# Mutating a helical minibinder against a bacterial heme-binding protein

The target was a bacterial heme-binding protein.

Target sequence: MYQTYHLSHADALLIINTIRQELERDQKGAAIAVTDAHGELLAFLRTDGCKLPSVTIAINKAFTAAREQKESKTIGQSSLERPFPMTNFGDLRYTAWGGGVPICYQGNVIGAVGVSGLPEEEDMVYAQNGVNALNLDAK

Starting binder sequence: SRFRREVEEVLERVYALAEEYGPEEEYNKAIVANFEWHGALALRAAEEGLLSEREKEAFVRALRADFEFQASLVRRQGEIDRRHH

The two are predicted to dock like this:
Amino acid sequence: MYQTYHLSHADALLIINTIRQELERDQKGAAIAVTDAHGELLAFLRTDGCKLPSVTIAINKAFTAAREQKESKTIGQSSLERPFPMTNFGDLRYTAWGGGVPICYQGNVIGAVGVSGLPEEEDMVYAQNGVNALNLDAK
Amino acid sequence: SRFRREVEEVLERVYALAEEYGPEEEYNKAIVANFEWHGALALRAAEEGLLSEREKEAFVRALRADFEFQASLVRRQGEIDRRHH
């Protein structure tokens, strides 16, 4: 047996609150999802101005980033150029659209953030800013 | 092939949904891209002989069900938008 690091609900709330504050500053609405390392939801917030279809998209981006251990944007082309991964086929929660970002600590993915409702590049930036708020490497 | 036609029929419905409810809406762009990606993966797997007929049927059922779920949210958003005018 061995110990592993796990994203806490307090970590998840810090991520969500950081992104919420930035969205409000910019007068924008989005859905924000935070998952554990397995892609299972820890916390979620839909801010005012977010459209309904973005809710599940944000959750799916976080799911994808956690399970693939990569930004959700990067899996689209690589999956089409390589042998089809068995974990991806048939699970329609996987998404290749940007806005999902893994949370990495000491070489391991401990969770992920998904943001949806804005242009792809903006979703990615908000998600990354949320991860950065944890200051995991700021010692 | 029948599988290709069934996948393409769902994609046509996705495109029509996006066109009706605003192809520039960010959620519609993301939905279109995701359905295109899943369709491409499945069609490639079929071309490489990796899918049984049962697996093809199961995929089409799942793709159709997911479309109906996403469409319900897009249409409900359209209802919300109209009620605010």
């Amino acid at each position: 047996m061995y110990q592993t690091y796990h994203l806490s609900h307090a970590d998840a709330l810090l991520i969500i609150n950081t992104i919420r504050q930035e969205l409000e500053r910019d007068q924008k609405g989005a859905a924000i999802a935070v998952t554990d390392a397995h892609g299972e939801l820890l916390a979620f917030l839909r801010t005012d101005g977010c459209k309904l279809p973005s809710v599940t998209i944000a959750i799916n981006k976080a799911f994808t980033a956690a399970r693939e251990q990569k930004e959700s944007k990067t899996i689209g082309q690589s999956s089409l150029e390589r042998p089809f991964p068995m974990t991806n086929f048939g699970d329609l929660r996987y998404t290749a659209w940007g806005g999902g970002v893994p949370i990495c600590y000491q070489g391991n993915v401990i969770g992920a953030v998904g943001v949806s409702g804005l242009p792809e590049e903006e979703d990615m930036v908000y998600a990354q800013n949320g991860v950065n708020a944890l200051n995991l490497d700021a010692k | 092939s029948r599988f290709r036609r069934e996948v393409e029929e769902v994609l046509e419905r996705v495109y029509a949904l996006a066109e009706e409810y605003g192809p520039e809406e960010e959620y519609n762009k993301a939905i279109v891209a995701n359905f295109e990606w899943h369709g491409a993966l499945a069609l490639r797997a079929a071309e490489e002989g990796l899918l049984s007929e049962r697996e093809k049927e199961a995929f089409v059922r799942a793709l159709r069900a997911d479309f109906e779920f996403q469409a319900s949210l897009v249409r409900r958003q359209g209802e919300i938008d109209r009620r605010h005018h």

Every structure and binding outcome described here was computed, not measured.

## Helix 2 and its partners on helix 3

The first mutant combined N34→L, R44→K and F59→I. On the binder's helix 2, N34 had hydrogen-bonded to target T95 and R44 to the backbone of target L80, while F59 on helix 3 lay against target F89. After these mutations, the binder was predicted to hold on far more loosely than the starting design. It could not be placed reliably, so no new contacts explained the loss, although leucine could not have kept asparagine's hydrogen bond.

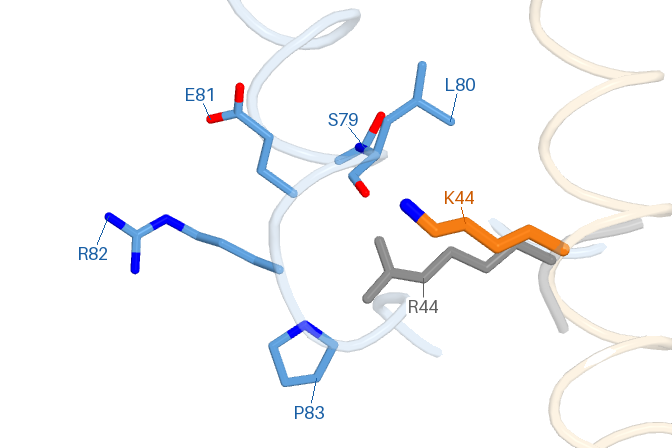
R44→K overlaid on the earlier pose near target L80, with the old side chain gray, the new one orange and target residues blue. The close-ups each come from a single predicted structure, whose polar contacts are dashed; the description keeps to bonds found in a majority of the models.

W37→H came with D66→I. The tryptophan had covered target I75, G76, S79 and Y94 through A96, hydrogen-bonding to S79, and the aspartate had touched target L92. This mutant was expected to bind less readily. Isoleucine still met target L92, but histidine reached only target I75 and A96, suggesting that its ring was too small for this broad patch.

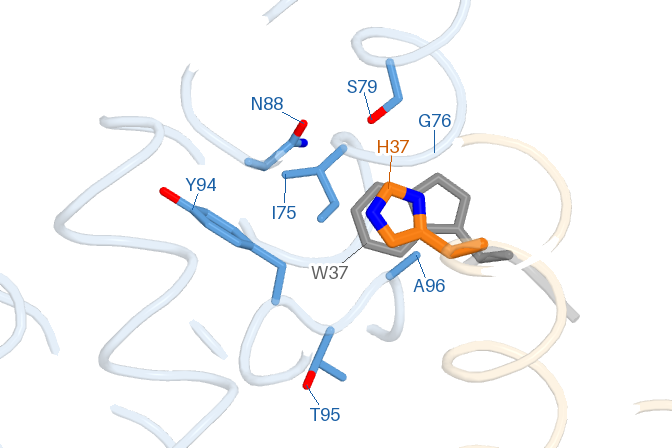
W37→H among target I75, S79, Y94 and A96.

R44→M and R76→E replaced the arginines that bonded to the backbone of target L80 and rested on target L52, respectively. The prediction classed the pair as strongly affinity-reducing. Both new side chains touched the same partners, but methionine could not donate the hydrogen bond. That loss or the charge reversal at binder position 76 may have been responsible.

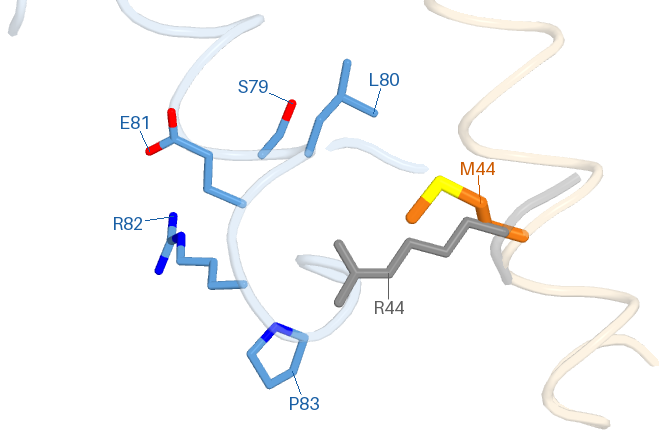
R44→M beside target residues S79 through P83.

The next mutant carried Y27→K, I31→P and L73→F. The tyrosine had leaned on target K51 and P53, the isoleucine had grazed target P53 and I57, and the leucine had sat against P53 too. The modelled hold was far looser than that of the running best, with no dependable binding geometry. Proline may have disrupted helix 2, though its effect was not separable from the others.

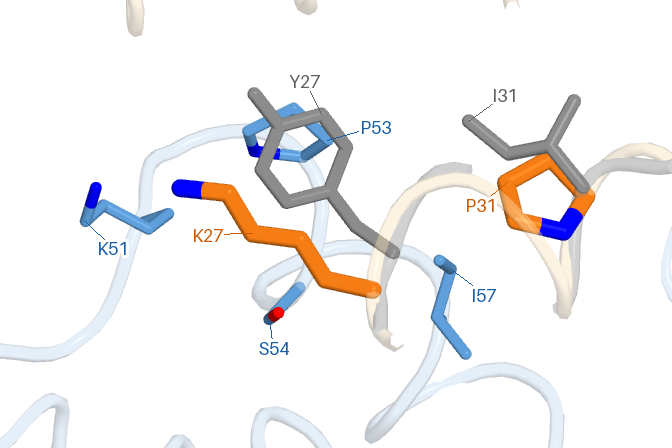
Y27→K and I31→P overlaid on the earlier pose near target K51, P53 and I57.

A30→V and N34→D changed successive turns of helix 2, where alanine had touched target I57 and W97 and asparagine had bonded to target T95. The binder was now predicted to bind more readily, and this mutant became the running best. Valine kept the same partners, plausibly filling the hydrophobic space better. Aspartate retained the bond to target T95 and added one to the backbone of target A96, as suits a good hydrogen-bond acceptor. Either mutation could have supplied the gain.

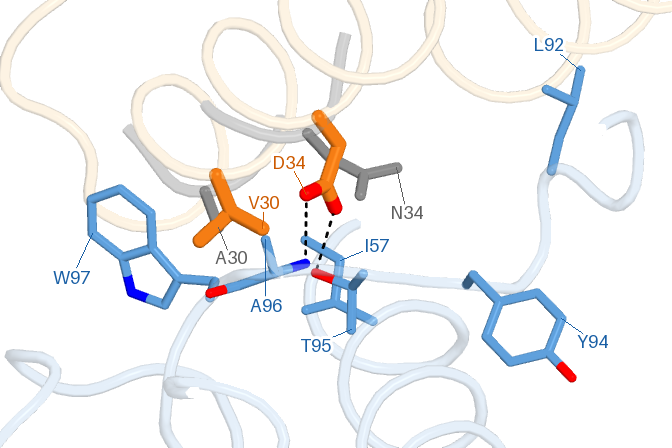
A30→V and N34→D facing target I57, T95, A96 and W97.

## The binder's loop and the patch around target L92

A33→V, L50→I and A62→G were tried on this new background. Binder A33 had rested on target W97, while L50 in the loop and A62 had only brushed target M86 and L92, respectively. Computed affinity fell sharply. Valine found no stable partner, glycine skimmed target L80, and isoleucine turned up against target K51 and S54. Such different neighbors suggested that the whole binder had shifted.

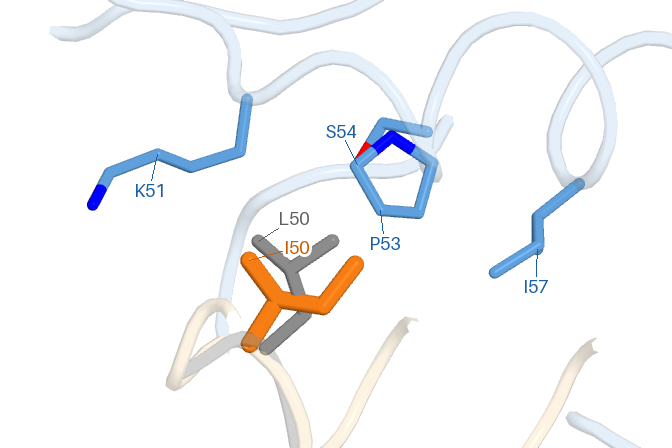
L50→I near target K51 and S54, with the old binder overlaid on the new pose.

H38→E and L63→Y altered residues that both lay against target L92; the histidine had also contacted target Y94 and bonded to its backbone. Afterward, the predicted grip was much weaker than that of the running best. Glutamate kept only target L92, which tyrosine scarcely reached, and binder E26 sat near the like-charged target D123. Lost hydrogen bonding, poorer packing and repulsion could all have contributed.

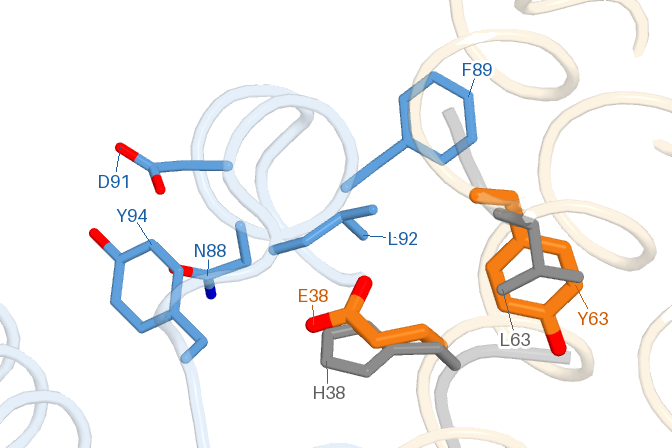
H38→E and L63→Y around target L92 and Y94.

## The edges near target P53 and P119

D34→T was paired with Q77→D. The aspartate had bonded to target T95 and A96, while the glutamine had lain across target K51 and P53 and bonded to the backbone of target L52. The mutant was expected to bind far less readily. Its placement was uncertain, so poor reach of the replacements to those backbone groups remained only a possible explanation.

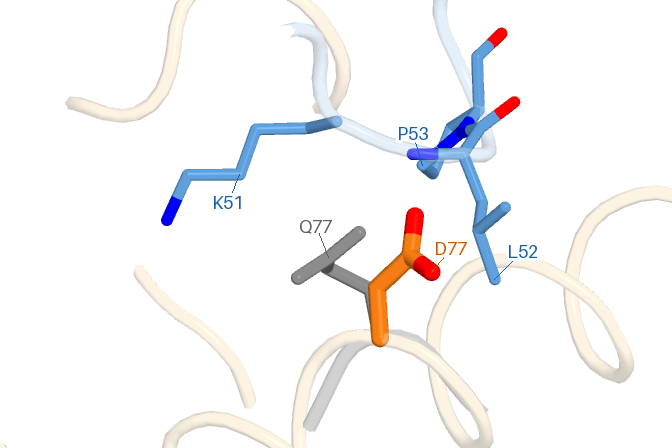
Q77→D overlaid on the earlier pose beside target K51, L52 and P53.

L50→R and Q77→L changed the loop's light contact with target M86 and that same glutamine against target K51 through P53. This combination was predicted to be strongly affinity-reducing, and no trustworthy complex emerged. With both an acidic and a nonpolar replacement faring badly, glutamine's hydrogen bond looked valuable, though neither was tested alone.

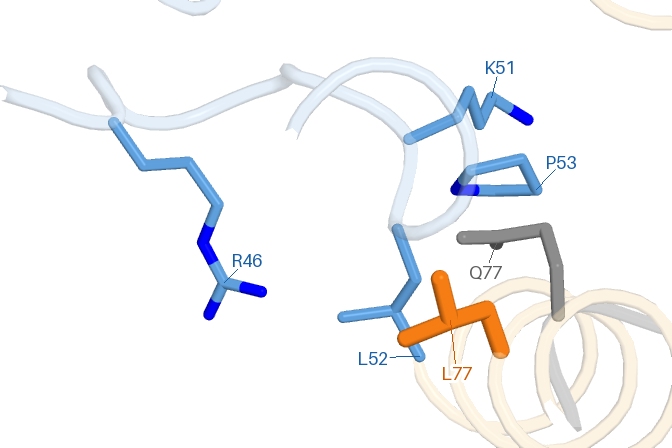
Q77→L overlaid on the earlier pose near target R46, K51, L52 and P53.

E26→A and Q70→S shortened a glutamate lying along target L118 and P119 and a glutamine just reaching target T56. With these changes, the binder was modelled as holding on far more loosely than the running best. Trimming may have removed useful surface, but there was no reliable arrangement in which to check.

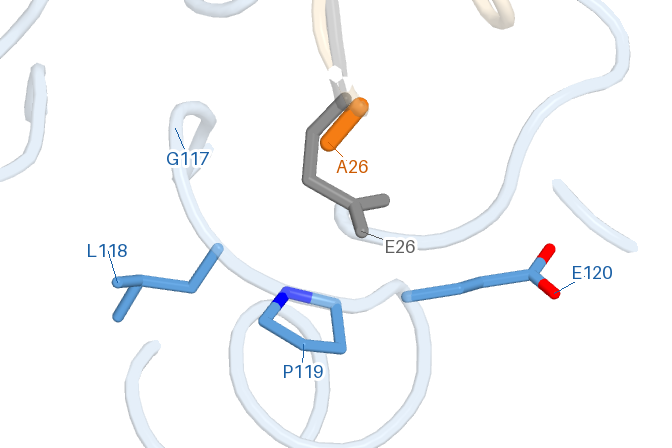
E26→A overlaid on the earlier pose beside target L118 and P119.

## The target loop around P83

L41→K, V74→A and R76→E came together. In the running best, the leucine had lightly touched target S79, F84 and F89, the valine had met target P53, and the arginine target L52. The mutant was predicted to bind much less readily. Lysine lay against target F84 and bonded to target N88, alanine nearly lost target P53, and glutamate stayed on target L52. The new bond may not have repaid the thinner packing or the cost of a charge among nonpolar groups. R76→E had now appeared in two large losses, always in company.

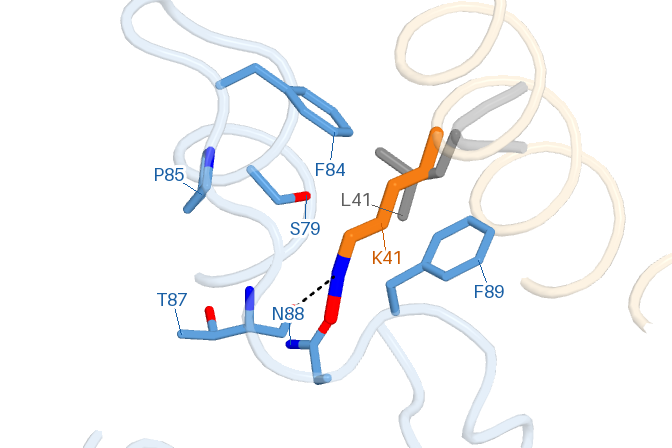
L41→K among target S79, F84, N88 and F89.

Next came E48→K, Q70→M and S72→G. The glutamate had grazed target P83 and the glutamine target T56, while the serine had no consistent partner. The prediction classed this mutant as affinity-enhancing, and it became the running best. Lysine bonded to the backbone of target R82 and P83, methionine settled on target T56, and glycine remained without a partner. Binder W37 switched its hydrogen bond from target S79 to the G76 backbone, and binder L41 gained target M86, while binder A42 and F59 left target F89. Lysine can donate to backbone carbonyls where glutamate cannot, a plausible contribution alongside the repacking.

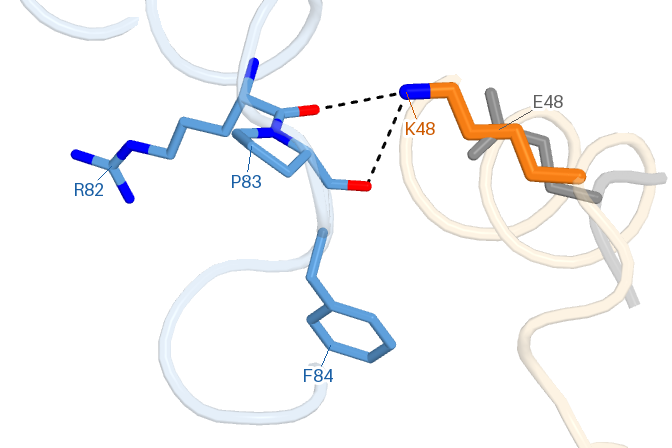
E48→K beside target R82, P83 and F84.

## Along the binding face of helix 2

W37→N and A42→Y replaced the broadly engaged tryptophan, which now also reached target T87, and an alanine against target M86. The resulting binder was expected to hold on far more loosely than the running best. Tyrosine found target F89 and G90, bonding to the latter's backbone, but asparagine made no lasting contact. The new interactions apparently could not replace the indole's large surface.

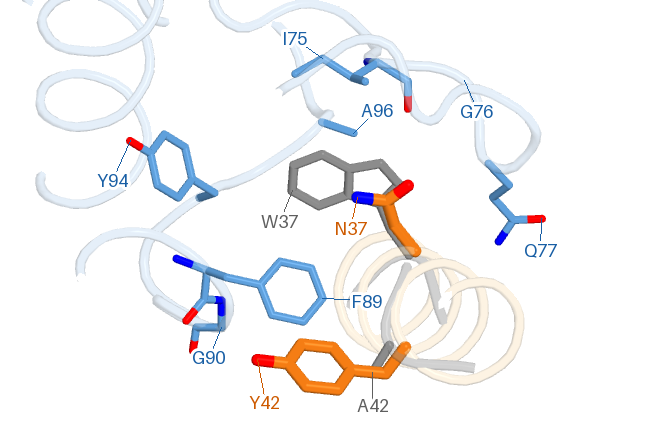
W37→N and A42→Y with target I75, G76, F89, G90 and Y94.

V30→A restored the original residue against target I57 and W97, while L63→Q changed the leucine on target L92. In the prediction, the binder now bound less readily. Both replacements kept their partners, so those contacts explained little, although binder W37 lost target T87 and binder L51 lost target F84. Reduced hydrophobic burial at either mutated site was a reasonable guess.

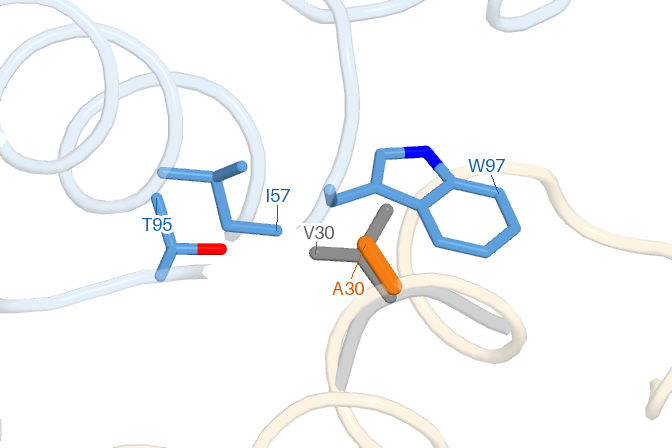
V30→A facing target I57, T95 and W97.

V30→F and L51→W enlarged the valine on target I57 and W97 and the loop leucine on target F84 and M86. The pair was computed to be affinity-reducing. Phenylalanine added target K61 and T95, but tryptophan only skimmed target G90, and binder K29 and D34 lost packing against target W97 and T95, respectively. The extra bulk may have displaced neighboring contacts.

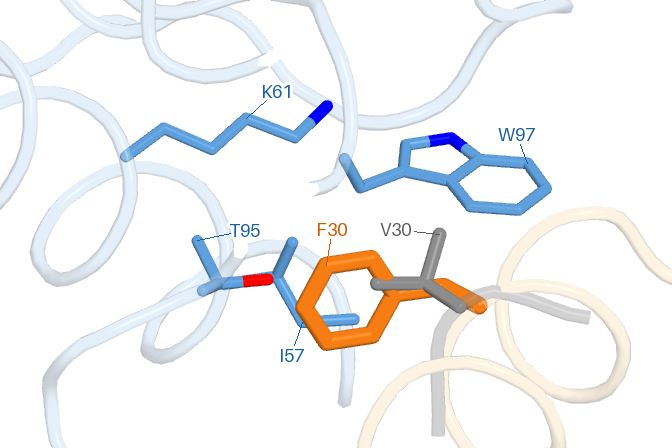
V30→F among target I57, K61, T95 and W97.

Another mutant combined A40→P, K48→I and F69→W. The alanine had brushed target L80, the lysine had bonded to the backbone of target R82 and P83, and the phenylalanine had rested on target T56. Its modelled hold was looser than that of the running best. Tryptophan gained a hydrogen bond to target T56, but proline lacked a stable partner and isoleucine hardly reached target P83 and P85. Losing lysine's bonds or straining the helix with proline could have accounted for the decline.

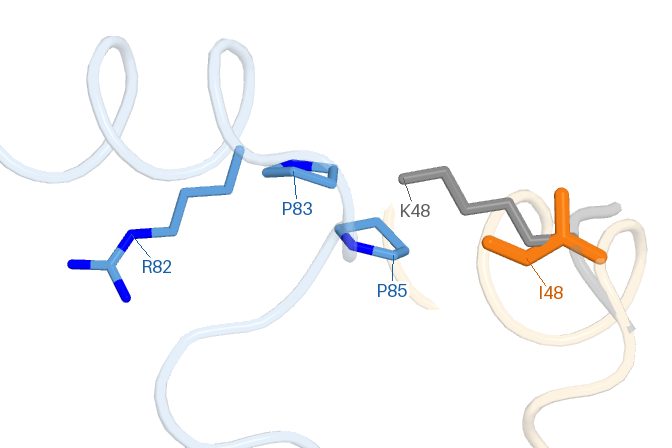
K48→I near target R82, P83 and P85.

Y27→W, W37→F and D66→E each preserved side-chain character. The tyrosine had contacted target K51 and P53, the tryptophan its wide patch around target G76 and Y94, and the aspartate target L92. The mutant was predicted to bind less readily. Binder W27 and E66 kept those partners, whereas F37 retained target I75, G76, S79 and A96 but lost T87, Y94, T95 and the backbone hydrogen bond. As with histidine and asparagine, a smaller side chain seemed unable to span the site.

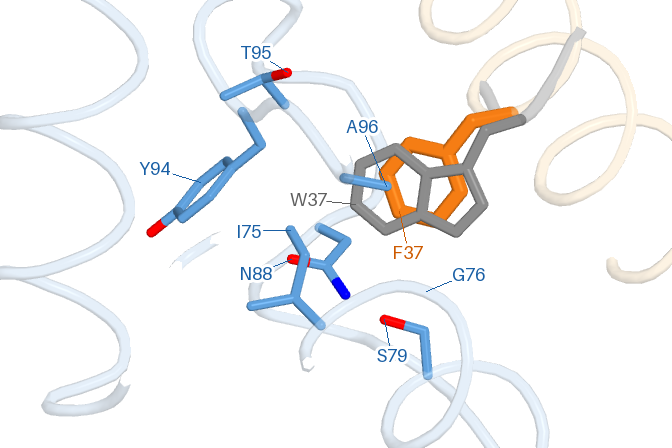
W37→F among target I75, G76, S79, Y94, T95 and A96.

## What the target wants from a binder

The overall best design carried A30→V, N34→D, E48→K, Q70→M and S72→G. It was predicted to bind far better than the start, with a confidently modelled interface.

Final binder sequence: SRFRREVEEVLERVYALAEEYGPEEEYNKVIVADFEWHGALALRAAEKGLLSEREKEAFVRALRADFEFMAGLVRRQGEIDRRHH

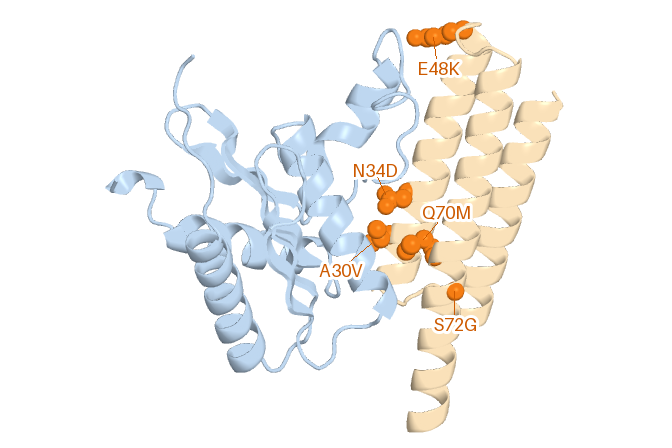
The whole final complex, with the target pale blue, the binder pale orange and side chains that differ from the start as orange spheres.

Because mutations always came in groups, preferences at single positions remained inferences. The predictions favored an interface centered on binder helix 2, with tryptophan at 37 spanning target I75 to S79 and Y94 to A96. Nearby, they favored a medium-sized hydrophobe such as valine at binder position 30 against target I57 and W97, an acceptor such as aspartate at 34 for target T95, and histidine at 38 for the backbone of target Y94. Long hydrogen-bond donors, binder R44 and K48, suited the target backbone from L80 to P83.

Nonpolar side chains supported this core in the favored model: binder L41, L50 and L51 along target F84 to M86, binder L63 on target L92, and binder F69 and M70 on target T56. At the edges, binder Q77 bonded to the backbone of target L52, binder D81 paired with target K51, and binder E26 lay along target L118 and P119.

The predictions disfavored combinations that shrank binder W37, removed hydrogen bonds to the target backbone, put proline into helix 2, or swapped hydrophobic contacts for polar or much bulkier side chains, even when new contacts appeared elsewhere.